# Designing a minibinder for an HTH cro/C1-type protein

The target was an HTH cro/C1-type domain-containing protein from Cyanobacteriota.

Target sequence: MDLEARKKLVEVVKMARGSMSQRGFGKLLGVSATAVQLWEKGDSIPDTENLANIAAKAGYTMEELLHYIGVKPMSQSTDVNQMVKQIKSMPLNEVAIVGRAAMERLAAAAEASVDKAKAS

Starting binder sequence: NKKLAELKDSLRMLKLRLERQKKRKEETLEAMRAVYELFAPRMGGRDRRRFKKLYKRKTKRVRKKFKELLALIREEIREQKRRVREQEERIRRS

Predicted structure:
């Protein structure tokens, strides 16, 4: 991870900690105060589980965070255009099922992200 | 002075968190609107009415969830502002 990516990650960790002490934030995440200190100095990188909790607290999904710090491209699939074309030809009963499922999944993901930001 | 700088930096980080969560709220509601606008015109009457009801219910709940989160962050900001002010007062009196 290059220097610029590390600086951005440090900022996001500090956003997630907010007004907590490093010891308090460590207790919340199940890590030592020293681990948090090393993250904020840019001397270590949180593991995947802690990084996900940090991202959620700061207002990022994991994918958004990785894009923000420059580690990973945003796009995951080239099939989106094919899926949109399929909607146009879809039988009416299938359109209703897929539309409801998409709305419910989007809402559930948002609610889970908010709940994780509150808990972390 | 070092303590004051740390308190002010924490306040800045809380304000950044607030703005990020406000942006996430708006992006979420816009995405839900986009899904609604994509699918609703392609549904029959009963399914369209049910989908509109679902959309209204889910957006209302998402707004409520974000309202609660933003209120918690705003309270934390108010508390941190108080700590900064108290530390400034201590320095002024020393």
């Amino acid at each position: 991870m290059d220097l610029e990516a590390r600086k951005k990650l440090v900022e996001v960790v500090k956003m997630a900690r907010g007004s907590m002490s490093q010891r308090g934030f460590g207790k919340l995440l199940g890590v030592s105060a020293t681990a948090v200190q090393l993250w904020e100095k840019g001397d270590s990188i949180p593991d995947t589980e802690n990084l996900a909790n940090i991202a959620a607290k700061a207002g990022y999904t994991m994918e958004e965070l990785l894009h923000y710090i420059g580690v990973k491209p945003m796009s995951q699939s080239t099939d989106v255009n094919q899926m949109v074309k399929q909607i146009k030809s879809m039988p009416l009963n299938e359109v209703a099922i897929v539309g409801r499922a998409a709305m419910e999944r989007l809402a559930a993901a948002a609610e889970a992200s908010v709940d994780k930001a509150k808990a972390s | 002075n070092k303590k004051l700088a740390e308190l002010k930096d924490s306040l800045r980080m809380l304000k950044l968190r607030l703005e990020r969560q406000k942006k996430r709220k708006e992006e979420t509601l816009e995405a839900m609107r986009a899904v609604y606008e994509l699918f609703a015109p392609r549904m029959g009457g009963r399914d369209r009415r049910r989908f509109k009801k679902l959309y209204k219910r889910k957006t209302k709940r998402v707004r409520k969830k974000f309202k609660e989160l933003l209120a918690l962050i705003r309270e934390e900001i108010r508390e941190q502002k108080r700590r900064v002010r108290e530390q400034e007062e201590r320095i002024r009196r020393s």

Every structure and outcome described here was predicted by computation, and none was measured.

## The binder's helices and connecting loop

Candidate 1 introduced M43I and K65H into the binder and was predicted to bind about as well as the starting design, which remained the running best. In the binder's loop, isoleucine covered target V95 and A96 as methionine had. In the second helix, H65 still lay against target E111 and V114 but lacked the lysine's salt bridge to target D115, suggesting that this charge pair was dispensable.

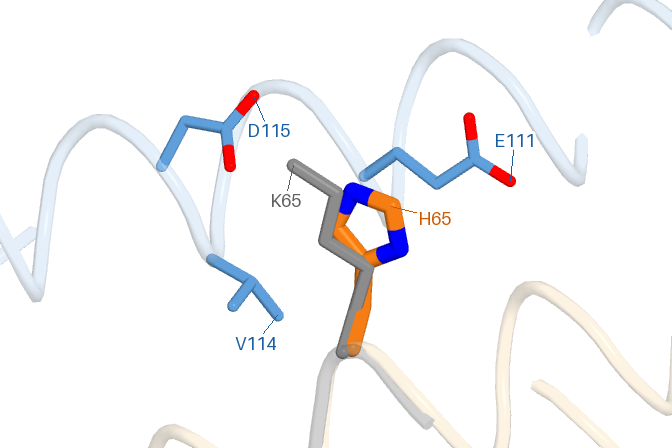
Replacement K65H is shown beside target E111, V114 and D115, with the old side chain gray, the new one orange and target residues blue. In every panel, a dashed line is a polar contact in that particular model; only those that persist from model to model count as bonds in the text.

Candidate 2, with T28M, Y36M and M43W, was predicted to bind worse. Binder M28 reached target A109 as well as A110, while position 36 only grazed target M103 before and after. W43 kept the contacts with target V95 and A96, but binder D47 lost touch with A96. The bulky indole may have crowded the loop, although its effect was not isolated.

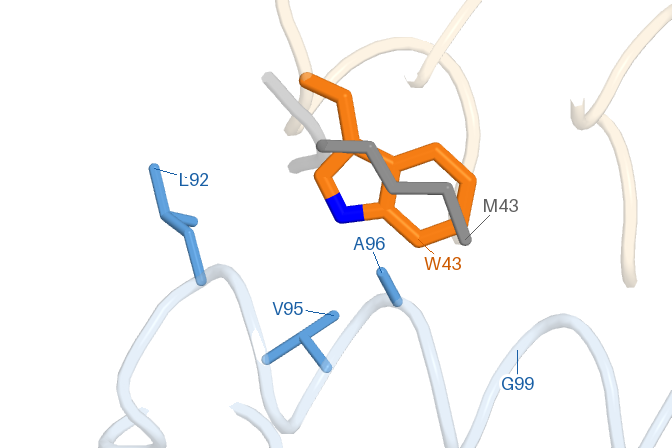
Replacement M43W is shown with target L92, V95, A96 and G99.

Candidate 3 combined M32W and E76S and was predicted to bind far worse. Binder M32 had nestled against target M103, L106 and A107, and binder E76 had hydrogen-bonded to target S19. The new complex could not be modelled reliably. Tryptophan may have been too large for a site suited to flexible methionine, or serine too short to replace glutamate.

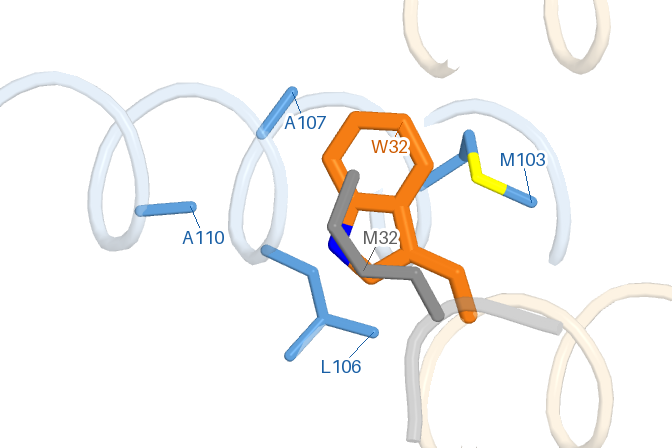
Replacement M32W is shown with target M103, L106, A107 and A110.

With R17H and L54P, candidate 4 was predicted to bind far worse, and its placement on the target was uncertain. Binder R17 had hydrogen-bonded to the backbone of target M15 and A16, which a shorter histidine might not reach. Binder L54 had rested on target R100, M103 and E104. Proline lacks the backbone amide hydrogen that a helix relies on, so it could have distorted this stretch.

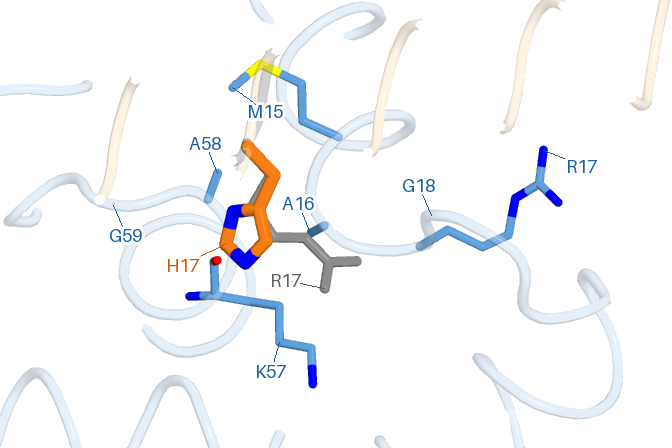
Replacement R17H, overlaid on the earlier design's pose, is shown near target M15, A16, G18 and K57.

## The target's M15 patch and long C-terminal helix

Candidate 5 carried M13Y and E27A and was predicted to bind better. Binder Y13 met the same target residues as methionine, E11, K14 and M15, probably offering their nonpolar portions a broader surface. A27 made no lasting contact, but the replacement removed a negative charge near target E64. Improved packing, reduced repulsion or both could have contributed, and both replacements entered the running best.

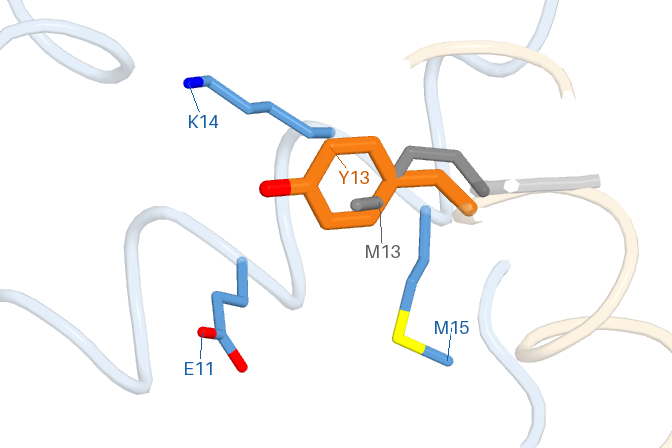
Replacement M13Y is shown with target E11, K14 and M15.

L16Y, L54F and E68R gave candidate 6, which was predicted to bind worse than the new running best. The aromatic rings found no new partners: binder Y16 stayed on target M15, and F54 on target R100, M103 and E104. E68R, however, turned a salt bridge with target K118 into a close approach of positive charges, a plausible source of the decline.

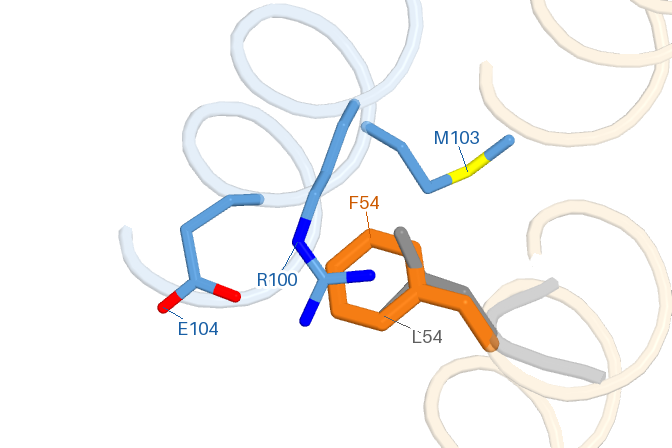
Replacement L54F is shown with target R100, M103 and E104.

Candidate 7 paired R12Y with Y13N, and predicted binding worsened. Neither residue at binder position 12 made a persistent target contact. At position 13, the small, polar asparagine retained target K14 but gave up E11 and M15, making the loss of the ring the likelier explanation.

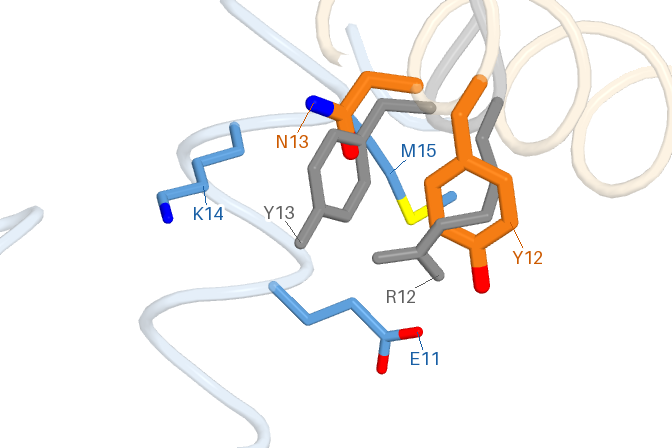
Replacements Y13N and R12Y are shown with target E11, K14 and M15.

Candidate 8, bearing T28W and K65Y, left predicted binding essentially unchanged and was not carried forward. Where threonine had touched only target A110, binder W28 also covered L106, A109 and S113 and hydrogen-bonded to the serine. Y65 stayed against target E111 and V114 without the salt bridge to D115. Gains and losses may have cancelled, or neither may have mattered much.

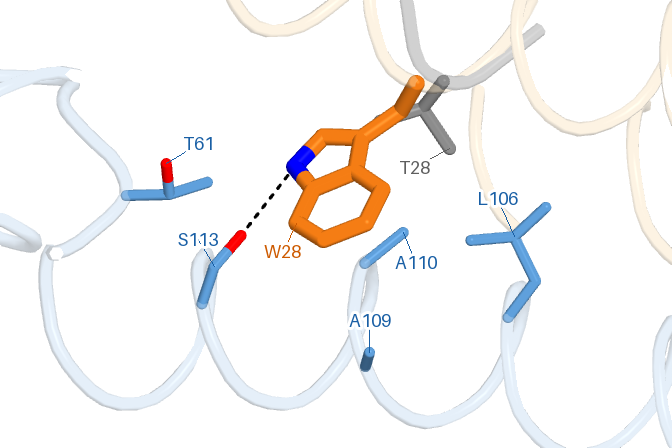
Replacement T28W is shown with target T61, L106, A109, A110 and S113.

## Around the target's G59 loop

Candidate 9 contained R24L and A31L and was predicted to bind far worse. Binder R24 had touched target T61 and hydrogen-bonded to S113, whereas leucine merely brushed S113. Binder L31 put a larger side chain against target L106. Farther along the first helix, Y13 lost target E11 and K14, and L14 lost target G18. This suggested that the missing polar contact or the added bulk had shifted the helix.

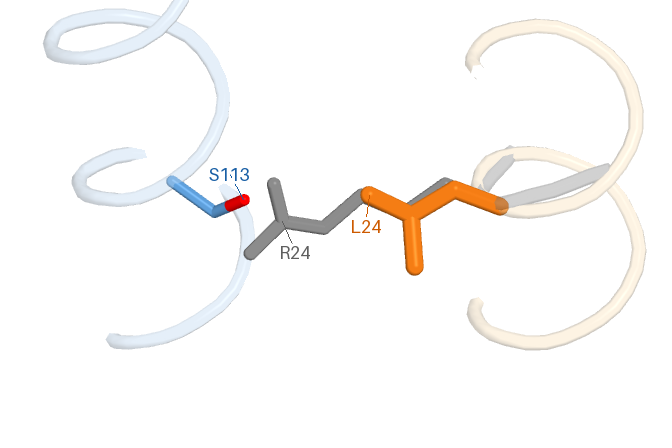
Replacement R24L is shown near target S113, with the old binder overlaid on the new pose.

For candidate 10, Y13N and R20Q led to worse predicted binding. Binder R20 had formed a hydrogen bond to the backbone of target G59 and a salt bridge with target E64. Neutral glutamine exchanged these for hydrogen bonds to target Y60 and Y68. Binder N13 picked up target G18 but again lost E11 and M15. The new contacts apparently could not make up for the combined losses.

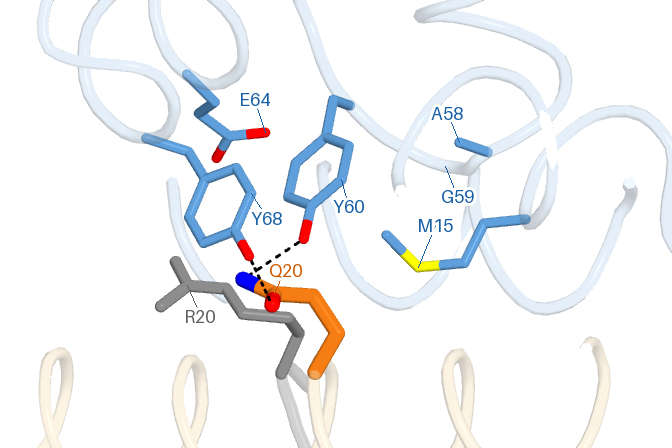
Replacement R20Q is shown with target M15, G59, Y60, E64 and Y68.

## The two ends of the binder's first helix

Candidate 11 brought together R12Y, F39V and R50E and was predicted to bind better, so all three joined the running best. Binder V39 kept target V95 and G99 while relinquishing I87 and V98. Positions 12 and 50 had no consistent target contact before or after. Elsewhere, binder S10 gained a hydrogen bond to the backbone of target G18, and binder L16 reached target E11. The smaller valine may have let the helix settle differently, but the contacts did not establish which replacement helped.

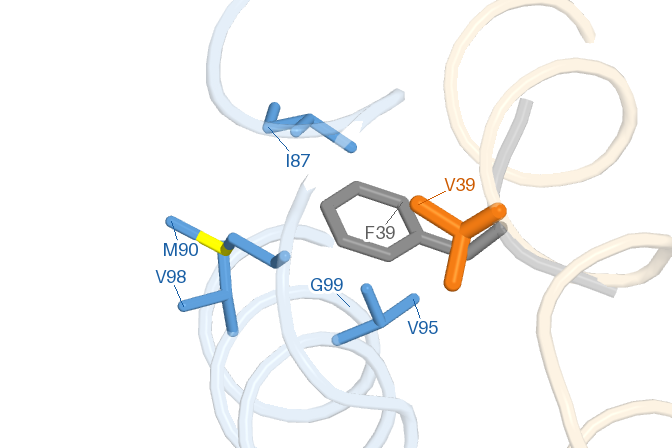
Replacement F39V is shown with target I87, M90, V95, V98 and G99.

Candidate 12, with Y13F and R42P, was predicted to bind worse. Phenylalanine preserved the packing on target E11, K14 and M15. In the binder's loop, P42 touched target L92 where arginine had touched K88. Nearby, binder L38 lost target I87 and K88, and binder D47 lost target A96. These losses pointed to a loop reshaped by proline, though a role for the tyrosine hydroxyl could not be excluded.

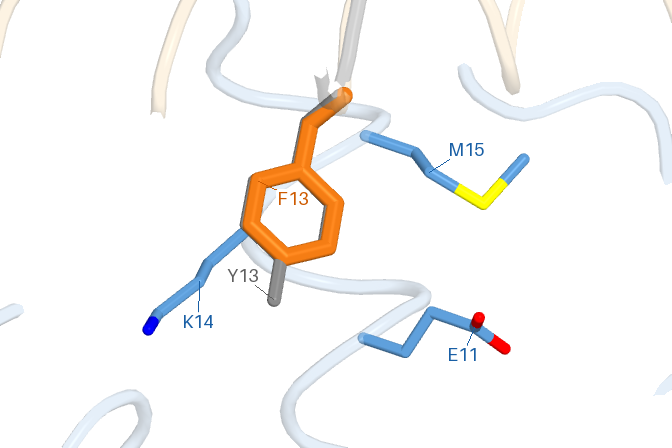
Replacement Y13F is shown with target E11, K14 and M15.

S10G and Y13N made up candidate 13, whose predicted binding was far worse. Glycine lost the serine's hydrogen bond to the backbone of target G18 and may also have loosened the helix. Binder N13 touched target K14 and M15 but not E11. Binder L16 also lost target E11, and E76 lost its hydrogen bonds to target S19, so this whole end of the interface appeared to weaken.

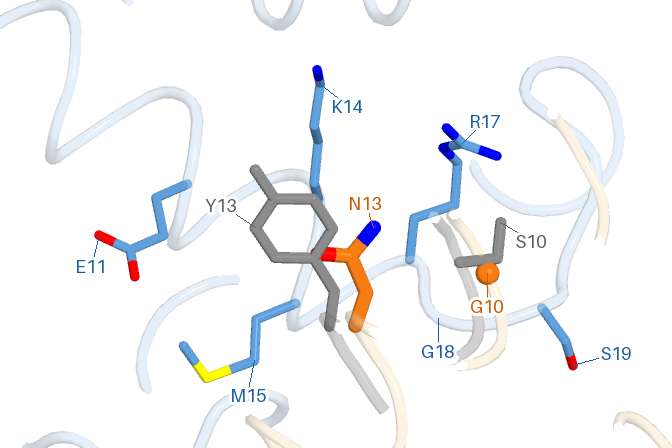
Replacements Y13N and S10G are shown with target E11, K14, M15, G18 and S19.

## The surface around target M103 and its flanking contacts

Candidate 14 introduced L14W, V35Y and M43L and was predicted to bind far worse. Each new side chain added contacts: W14 hydrogen-bonded to target S19, L43 reached target V95, and Y35 spread beyond target A102 and M103 to M83, I87, G99 and L106. Yet binder S10 and R17 lost their hydrogen bonds to the target backbone at G18, M15 and A16. Accommodating the larger rings may have pushed the first helix out of place.

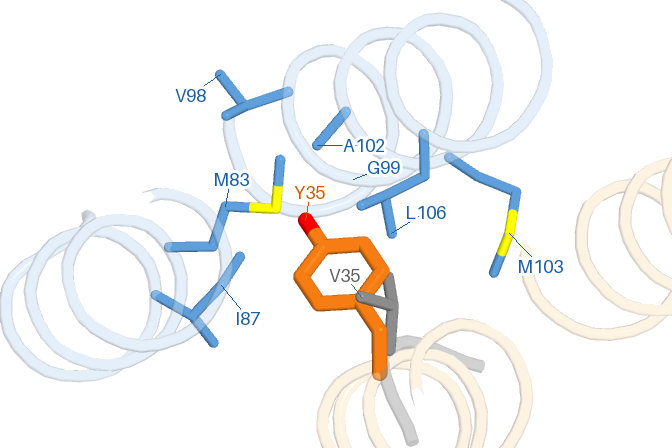
Replacement V35Y is shown with target M83, I87, G99, A102, M103 and L106.

With V39W, L54H and L69K, candidate 15 was predicted to bind far worse. Binder W39 added target I87, M90 and V98, and H54 added a hydrogen bond to target R100. K69 hydrogen-bonded to the backbone of target A117 but lost the leucine's packing on target K118. Meanwhile, binder Q21 lost its contacts with target A56, K57 and G59. Excess bulk at position 39 or polar groups in place of the packed leucines could have been responsible.

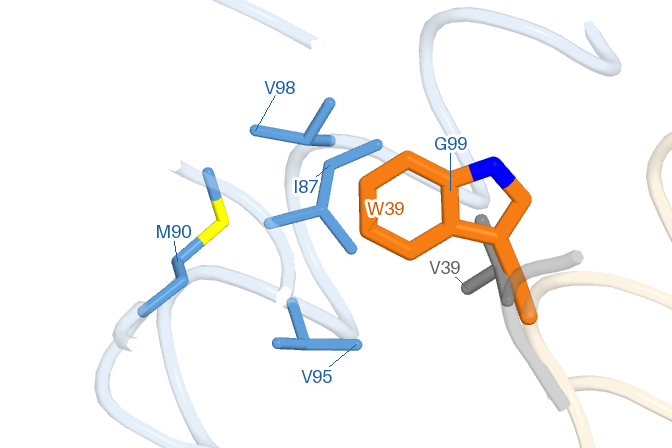
Replacement V39W is shown with target I87, M90, V95, V98 and G99.

Candidate 16 combined R24N and Y55W, was predicted to bind better and became the running best. Binder R24 had been lying against target G59 and T61, and the shorter asparagine instead hydrogen-bonded to the G59 backbone. W55 met target M103 as tyrosine had, with a wider ring of a kind that suits methionine. Binder D9 also gained a salt bridge with target K14, although Q21 lost hydrogen bonds to the target backbone. Either replacement could have supplied the improvement.

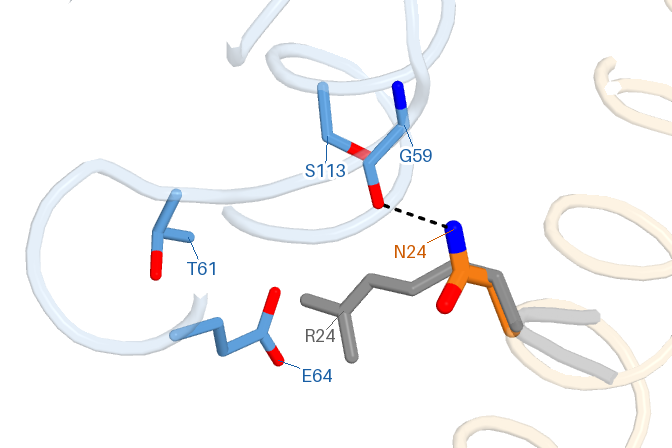
Replacement R24N is shown with target G59, T61, E64 and S113.

Candidate 17 carried V35Y and K65L and was predicted to bind far worse. Binder Y35 gained target G99 and L106 but lost M103, while L65 lacked the salt bridge to target D115. Binder N24, T28 and A31 lost their contacts with target G59, A110 and L106, respectively. Because candidates 1 and 8 had tolerated losing that salt bridge, and candidate 14 had also contained Y35, crowding by the tyrosine was the more probable cause.

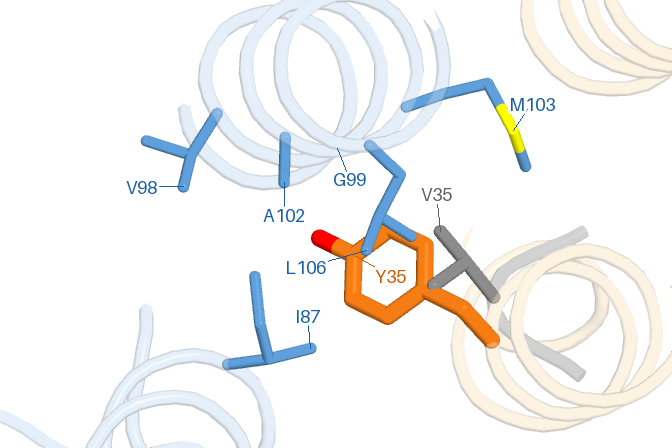
Replacement V35Y is shown with target I87, V98, G99, A102, M103 and L106.

## The complete interface

Candidate 16 was the best design overall and was predicted to bind far better than the start. It carried R12Y, M13Y, R24N, E27A, F39V, R50E and Y55W.

Final binder sequence: NKKLAELKDSLYYLKLRLERQKKNKEATLEAMRAVYELVAPRMGGRDRREFKKLWKRKTKRVRKKFKELLALIREEIREQKRRVREQEERIRRS

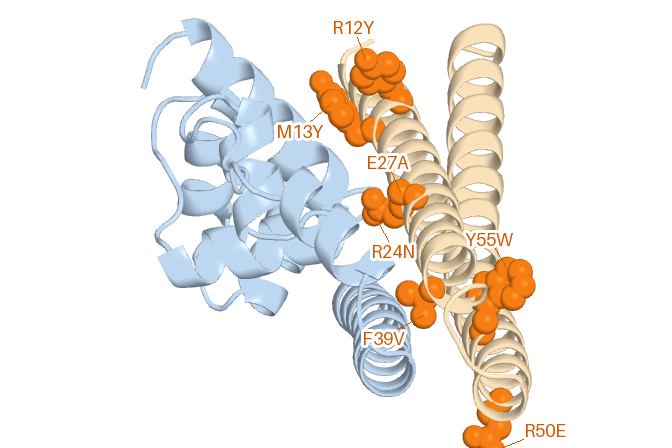
The final complex is shown with the target pale blue, the binder pale orange and side chains that differ from the start as orange spheres.

Because replacements always came in groups, the preferences at single positions remained inferences. Near target M15, the predictions favored tyrosine at binder position 13, flanked by S10 and R17 to hydrogen-bond with the target backbone. Around target G59 and E64, they favored arginine at binder position 20, a polar residue such as asparagine at 24, and no negative charge at 27.

Along the target's long helix, the favored binder had compact nonpolar side chains at 31, 35 and 39, with M32, F51, L54 and W55 surrounding target M103. It also kept acidic E68 and nonpolar L69 against target K118, and E76 against target S19. The salt bridge from binder K65 appeared optional.

The predictions disfavored designs with asparagine at binder position 13, tyrosine at 35, tryptophan at 32 or 39, positive charges at 68 or 69, glycine at 10, or proline at 42 or 54. Extra contacts from a large side chain were no assurance of better predicted binding, especially when established hydrogen bonds elsewhere were lost.